Q: The target is the acyl carrier protein of Bradyrhizobium, with this sequence: MTDVRQGIVDIIKKVVKSASPVGQDADKSLLAGDLDSLDFASVLMAIEDEFDVSLQDVEIDDINTINKLADHVVRTKKTN

The starting nanobody, numbered sequentially along its chain, is: EVQLVESGGGLVQAGGSLRLSCVASGIILRRSVNAWYRQPPGNERDWVATIAYGMIKYADSVKGRFTVSRDNAKNTLYLQMNSLEPEDTATYYCWDKRHNIWGQGTLVTVSS

The two are predicted to dock like this:
Amino acid sequence: MTDVRQGIVDIIKKVVKSASPVGQDADKSLLAGDLDSLDFASVLMAIEDEFDVSLQDVEIDDINTINKLADHVVRTKKTN
Amino acid sequence: EVQLVESGGGLVQAGGSLRLSCVASGIILRRSVNAWYRQPPGNERDWVATIAYGMIKYADSVKGRFTVSRDNAKNTLYLQMNSLEPEDTATYYCWDKRHNIWGQGTLVTVSS
């Protein structure tokens, strides 16, 4: 969990050009804050590559926060 | 080989409709961020629409008139253009962000 969560935070920092306070509230919706939908999609693509998981068929509401993303990645990796 | 091929462009009168297609080979569109761009004659390439993961976004100039969609079975990206205006005249390109590839473009001419 910790490595996955930090990896997600690092990806967001690299992809998002606006240097917002990413990681301060891991339960805040990324789409309600400073991320536009194009940047969010780019983050999801990078997460898929980093952790070798698929996010294609997952409801956006289930992965729209750092904690939800981390939980999903951890659950998906455990089933491998 | 990896390529994107646009089609469906042509000459249409103002108020008309066209449907553009972008067929992908060698890549899977749904694993990527896909977009339509257009280049009006003598101008720079402008963003039109993006589709990724179930999120869709449009440029303000085309909202309500254009609809982007994707057919995963055909590995094809579509742009439905309604209520066309002369200002929509441009070469339309599809783009795949993951591979950073563009199609060759399809010309849309809207006459008044």

A: All the structures and the effects of all sequence changes are inferred from computer predictions, not measured.

Q: What happens with R30L, in the binder's CDR1?

A: Predicted binding is essentially unchanged. The starting design has no reliable placement on the target, and exchanging a charged arginine for a hydrophobic leucine does not give it one, so there are no contacts to compare. The starting sequence remains the baseline, the best design so far, on which the next variant is built.

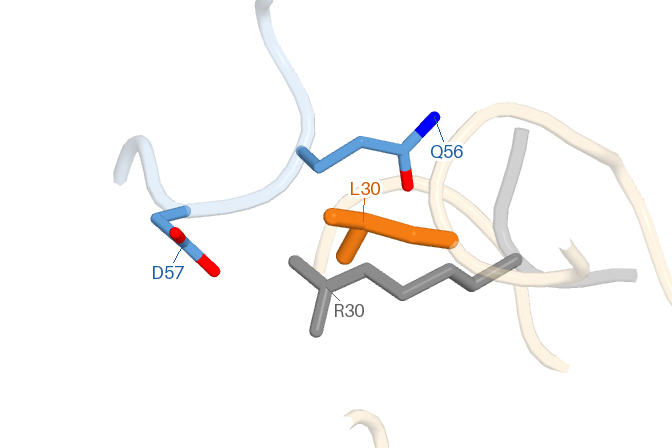
R30L is shown with target Q56 and D57, with the old side chain in gray, the new one in orange and the target's residues in blue. The close-ups each come from a single predicted structure, whose polar contacts are dashed; the description keeps to bonds found in a majority of the models.

Q: How does the nanobody respond to G54K and K57D together, both in CDR2?

A: Predicted binding is improved, and the binder now settles into a defined position. Its K54 lies against D57 and E59 in a target loop and forms a salt bridge with E59. The binder's own new D57 rests against S37, in a target helix, and hydrogen bonds to it.

Both pairings make chemical sense, since lysine complements an acidic loop and aspartate can accept a hydrogen bond from a serine hydroxyl. This variant alone cannot divide the credit between them. Both mutations enter the baseline.

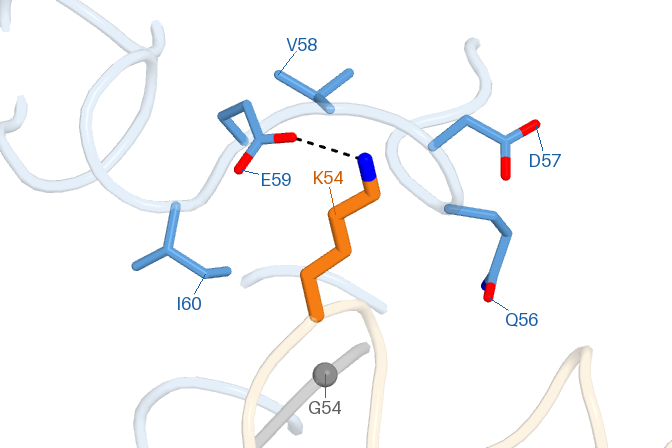
G54K is shown with target Q56, D57, V58, E59 and I60.

Q: What if that lysine becomes a tyrosine, K54Y?

A: The variant scores far below the baseline. The lysine's contacts with target D57 and E59 give way to a complex that can no longer be modelled with confidence. Tyrosine cannot form the salt bridge, and its rigid ring is probably a poor fit beside this charged loop. K54 stays.

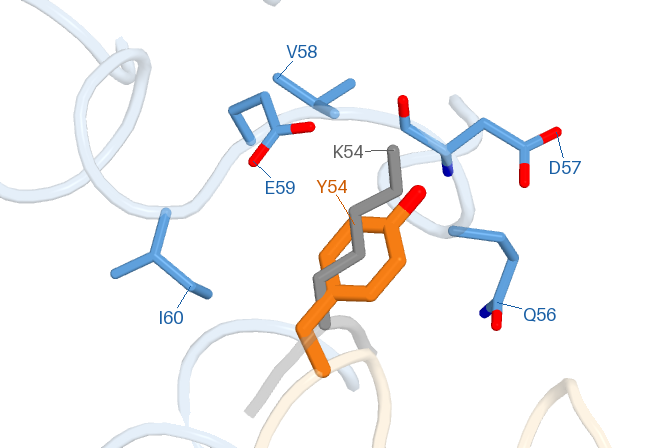
K54Y is shown with target Q56, D57, V58, E59 and I60.

Q: And K54G, which restores the original glycine?

A: Predicted binding is reduced. Glycine has no side chain to reach target D57 or E59, and it only grazes target I60. Because the binder keeps its aspartate at 57, this variant isolates the lysine and shows that it contributes, most likely by pairing with the acidic loop. Tyrosine fares worse than glycine, which suggests that unsuitable bulk adds a cost beyond the missing charge. The baseline keeps K54.

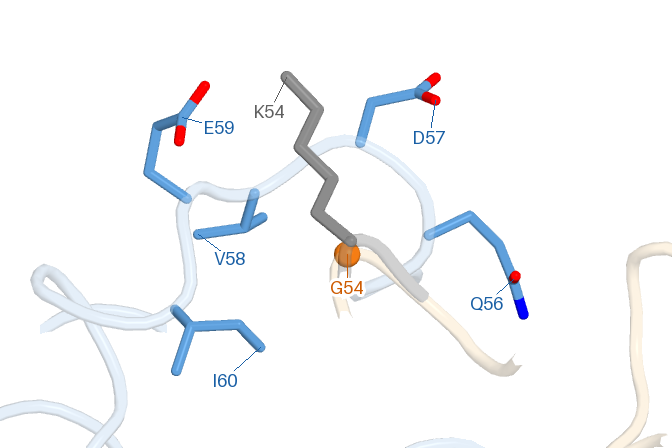
K54G is shown with target Q56, D57, V58, E59 and I60.

Q: Back in CDR1, what does R30D do?

A: This charge reversal is computed to be favorable. In the baseline, R30 touches target Q56 and forms a salt bridge with target D57, whereas the aspartate makes no consistent contact with the target. Elsewhere, the binder's R31 now lies against target Q56 with a backbone hydrogen bond, and R98 in CDR3 gains a salt bridge with target E48.

The benefit therefore seems indirect, perhaps because CDR1 sits differently once R30 is gone. A salt bridge in a model is not always worth preserving. D30 is carried forward.

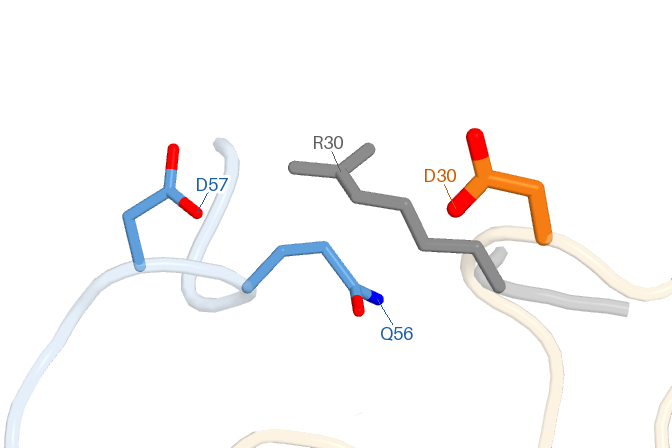
R30D is shown with target Q56 and D57.

Q: How does K97Y fare, in CDR3?

A: It scores below the baseline. The lysine rests on target S42 and M45, both helical residues. Tyrosine keeps those contacts and adds a hydrogen bond to S42, but the neighboring binder residue R98 loses its salt bridge with target E48. The ring may be awkward to accommodate against the helix, though the contacts do not establish a cause. The extra hydrogen bond is not enough, and K97 remains for now.

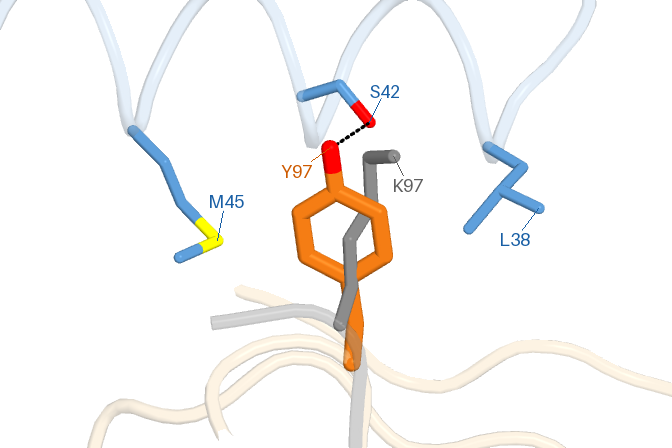
K97Y is shown with target L38, S42 and M45.

Q: What about S32G in CDR1 combined with K97M?

A: The pair improves predicted binding. Position 32 has no lasting target contact as either serine or glycine. M97 retains the lysine's contacts with target S42 and M45 and also reaches target L38. In the binder's framework, W47 gains contact with L38 while W95 loses it, and T50 in CDR2 gains a hydrogen bond to target S37.

Methionine is flexible like lysine but uncharged, which plausibly suits a surface of leucine and methionine. Glycine could also help by changing the loop's shape, so neither mutation can claim the gain alone. The salt bridge from R98 to target E48 disappears here too, so its loss is unlikely to be the whole explanation for K97Y. Both mutations join the baseline.

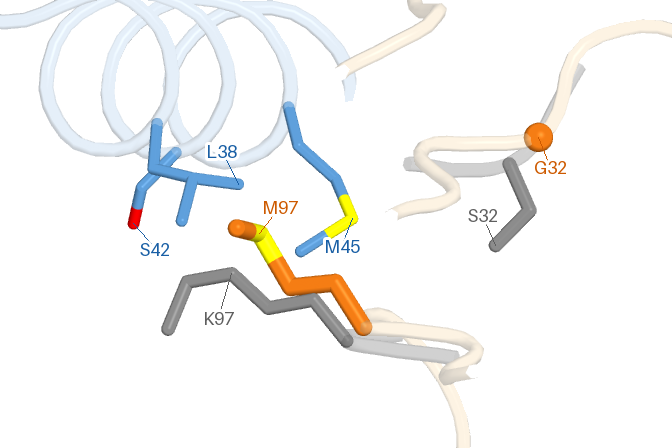
K97M, made together with S32G, is shown with target L38, S42 and M45.

Q: What is the effect of Y53N, in CDR2?

A: Predicted binding is sharply reduced. The tyrosine spans target A41, L44 and E48 on the helix and L55 and Q56 in the following loop, and it hydrogen bonds to E48 and the backbone of M45. With asparagine, the binder has no dependable placement at all. Asparagine can form hydrogen bonds, but it is presumably too short and polar to replace that broad contact. Y53 is retained.

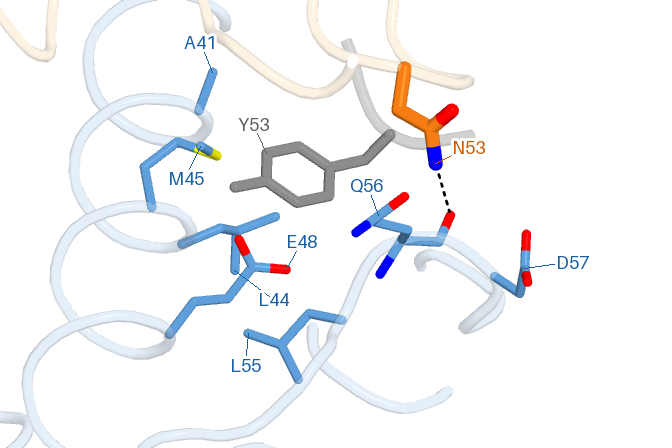
Y53N is shown with target A41, L44, M45, E48, L55, Q56 and D57.

Q: Nearby in CDR2, how does T50V compare?

A: It scores above the baseline. Threonine touches target S37 and L38 and hydrogen bonds to S37, while valine touches only L38. The binder's Y53 also loses contact with target A41.

Valine has nearly the same shape as threonine, with a methyl in place of the hydroxyl. The likely lesson is that a nonpolar neighbor for L38 is worth more here than the hydrogen bond, since a hydroxyl must give up bonds to water when it enters an interface. V50 becomes part of the baseline.

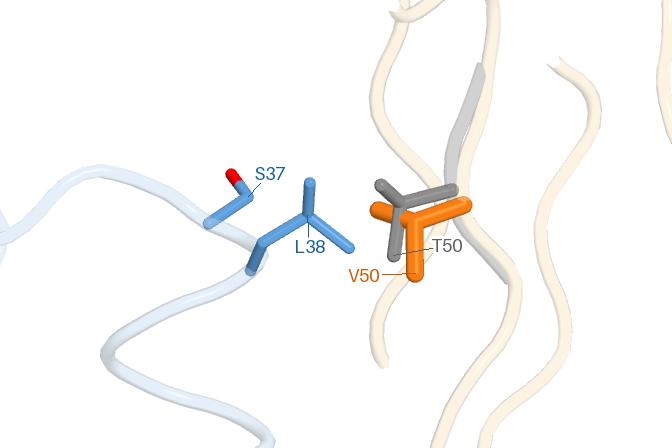
T50V is shown with target S37 and L38.

Q: What comes of V33L, in CDR1?

A: The mutation is computed to be unfavorable. Valine sits against target A41, but the longer leucine meets target M45 instead. The binder's Y53 and M97 pick up contact with A41, R31 gains a salt bridge with target D57, and R98 loses the one it has in the current baseline with target D49. These shifts suggest that the larger side chain disturbs a fit that suits compact valine. The baseline keeps V33.

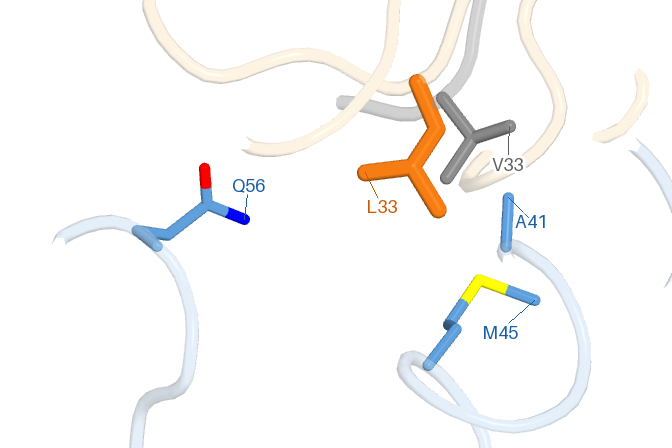
V33L is shown with target A41, M45 and Q56.

Q: And R31Q in CDR1 along with R98Y in CDR3?

A: Together they score far below the baseline. Q31 preserves the arginine's contact and backbone hydrogen bond with target Q56. Y98 still lies against target M45 but cannot form the salt bridge with target D49.

That bridge is the visible loss, but the variant also removes two positive charges from a binder facing an acidic surface. Either mutation, or both, could be responsible, and neither is kept.

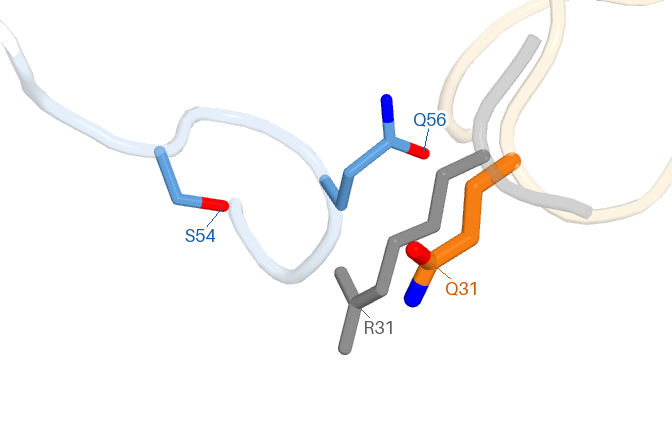
R31Q is shown with target S54 and Q56.

Q: What does Y53L give?

A: A large reduction in predicted binding. Tyrosine's contacts with target L44, E48, L55 and Q56 and its hydrogen bonds are replaced by an uncertain model of the whole complex, as with asparagine. Hydrophobicity alone does not appear sufficient, and the shorter, branched leucine probably cannot cover the surface that a flat ring does. Y53 stays in place.

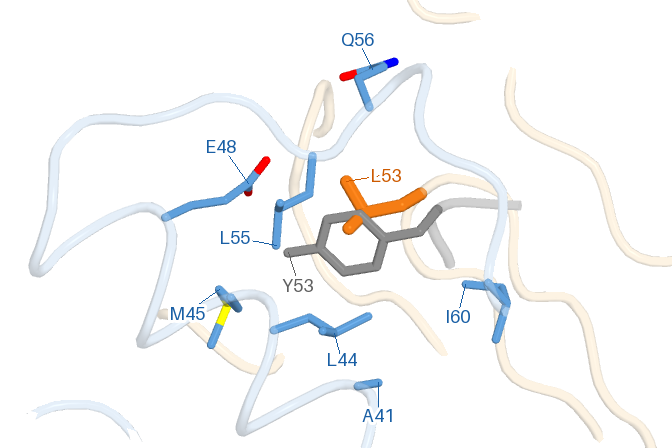
Y53L is shown with target A41, L44, M45, E48, L55, Q56 and I60.

Q: How do R31M and V50P work out as a pair?

A: They are computed to be strongly unfavorable. M31 still touches target Q56 but lacks the backbone hydrogen bond, and P50 touches target L38 as valine does. The binder's Y53 gains contact with target A41, and its M55 with target L31.

These modest changes hardly explain so large a drop. Proline may distort the strand leading into CDR2, or the arginine's charge and hydrogen bond may be missed, but the effects cannot be separated. The baseline is unaltered.

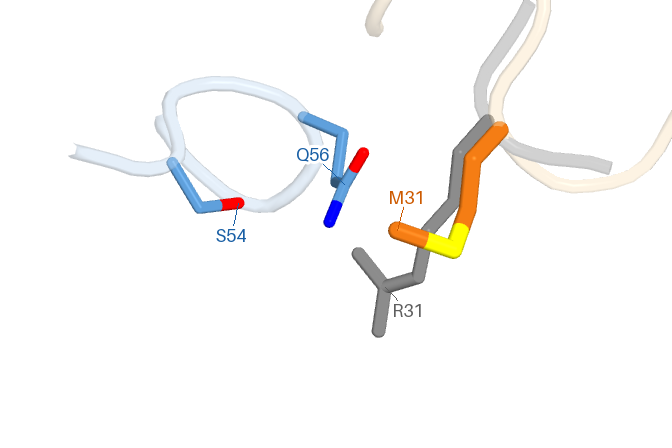
R31M is shown with target S54 and Q56.

Q: What happens with Y53F?

A: Predicted binding is about the same. Without the hydroxyl, the hydrogen bonds to target E48 and the M45 backbone vanish. The ring nevertheless keeps its contacts with target L44, E48, L55 and Q56 and now also lies against A41 and M45.

Set beside asparagine and leucine, this points to the aromatic ring as the important feature, with the hydrogen bonds dispensable or offset by the added contact. With no clear gain, the baseline retains tyrosine.

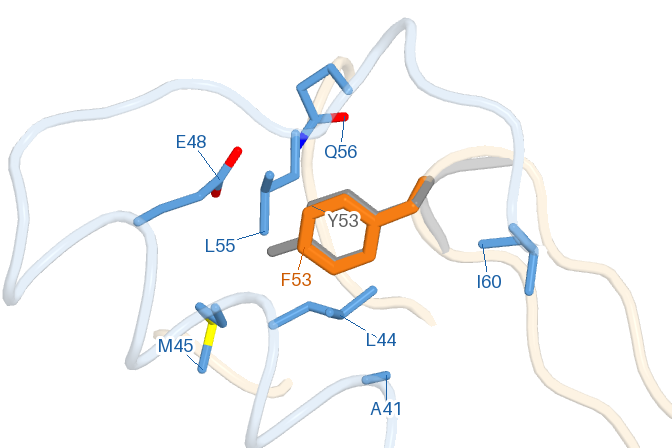
Y53F is shown with target A41, L44, M45, E48, L55, Q56 and I60.

Q: What about two CDR1 mutations, R31N and V33F?

A: Predicted binding is greatly reduced. N31 touches target Q56 but loses the backbone hydrogen bond. F33 extends beyond target A41 to L44 and M45, while the binder's Y53 loses both its contact with L44 and its hydrogen bond to the M45 backbone. Binder M97 also leaves target S42, although V50 gains contact with target S37 and R98 a salt bridge with target E48.

The new ring may compete with Y53 for the same stretch of helix, consistent with the poor result for leucine at 33. The replacement of R31 could matter as well, and both mutations are dropped.

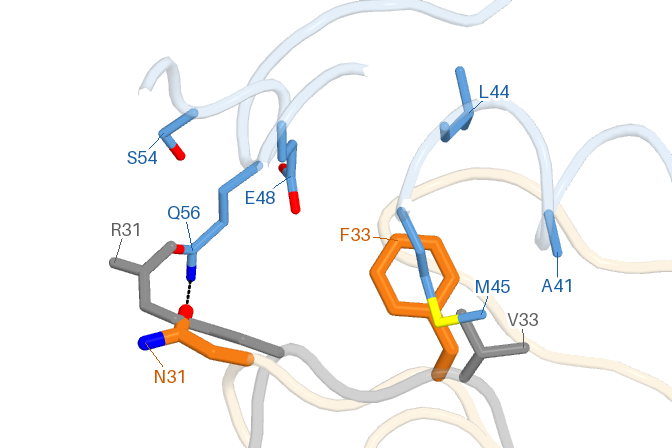
V33F and R31N are shown with target A41, L44, M45, E48, S54 and Q56.

Q: How does M55F fare, in CDR2?

A: This variant scores below the baseline. Methionine lies against target S37, F40 and I60, and phenylalanine keeps all three and adds target L31. However, binder R31 loses its contact and hydrogen bond with target Q56, and Y53 loses its hydrogen bond to the target M45 backbone.

New contacts form from binder R31 to target E48, V33 to target M45 and W47 to target S37, but evidently do not compensate. The rigid ring seems to shift the binder where flexible methionine can adapt. M55 is kept.

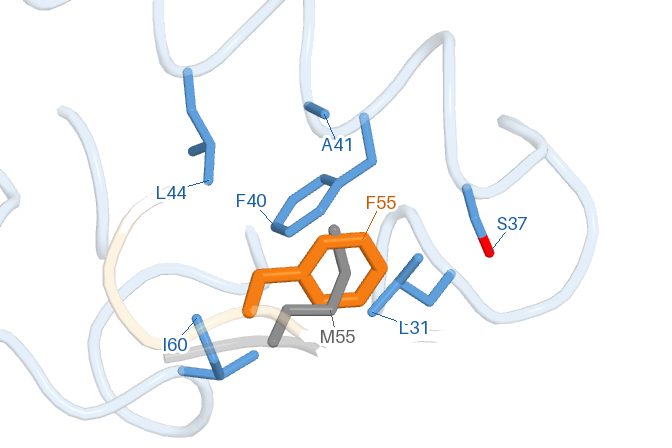
M55F is shown with target L31, S37, F40, A41, L44 and I60.

Q: Which design comes out best overall?

A: The baseline established by T50V, which carries R30D, S32G, T50V, G54K, K57D and K97M. It scores far above the starting nanobody, and its interface is predicted with confidence. Its sequence is: EVQLVESGGGLVQAGGSLRLSCVASGIILDRGVNAWYRQPPGNERDWVAVIAYKMIDYADSVKGRFTVSRDNAKNTLYLQMNSLEPEDTATYYCWDMRHNIWGQGTLVTVSS

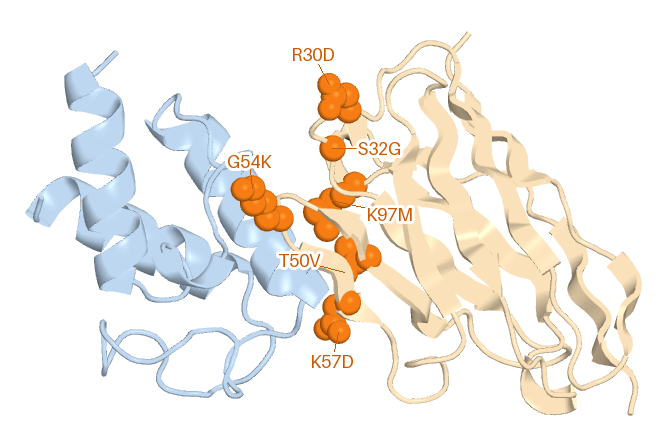
The final complex is shown with the target in pale blue, the binder in pale orange and the side chains that differ from the start as orange spheres.

Q: What does this target want from a binder?

A: The predictions favor an aromatic ring at binder position 53, tyrosine or phenylalanine, bridging the target's helix around L44 and its loop at L55 and Q56. Around it, they favor nonpolar side chains of suitable size: compact V33 against target A41, V50 beside W47 against target L38, and flexible M55 against target F40 and I60. M97 fits over target L38, S42 and M45, though it is assessed only together with G32.

Among the polar contacts, the best supported is binder K54 pairing with target E59. The best design also places R98 at target D49, R31 at target Q56 and its own D57 at target S37, but their individual contributions are less certain. Position 30 does better as aspartate than arginine, without needing to touch the target.

The predictions argue against asparagine or leucine at 53, removing the lysine at 54, enlarging 33, and putting rings at 55 or 97. Every variant replacing R31 scores far lower, though always with a second mutation, including R98Y and V50P. Extra contacts or hydrogen bonds are favored only when the rest of the interface still fits.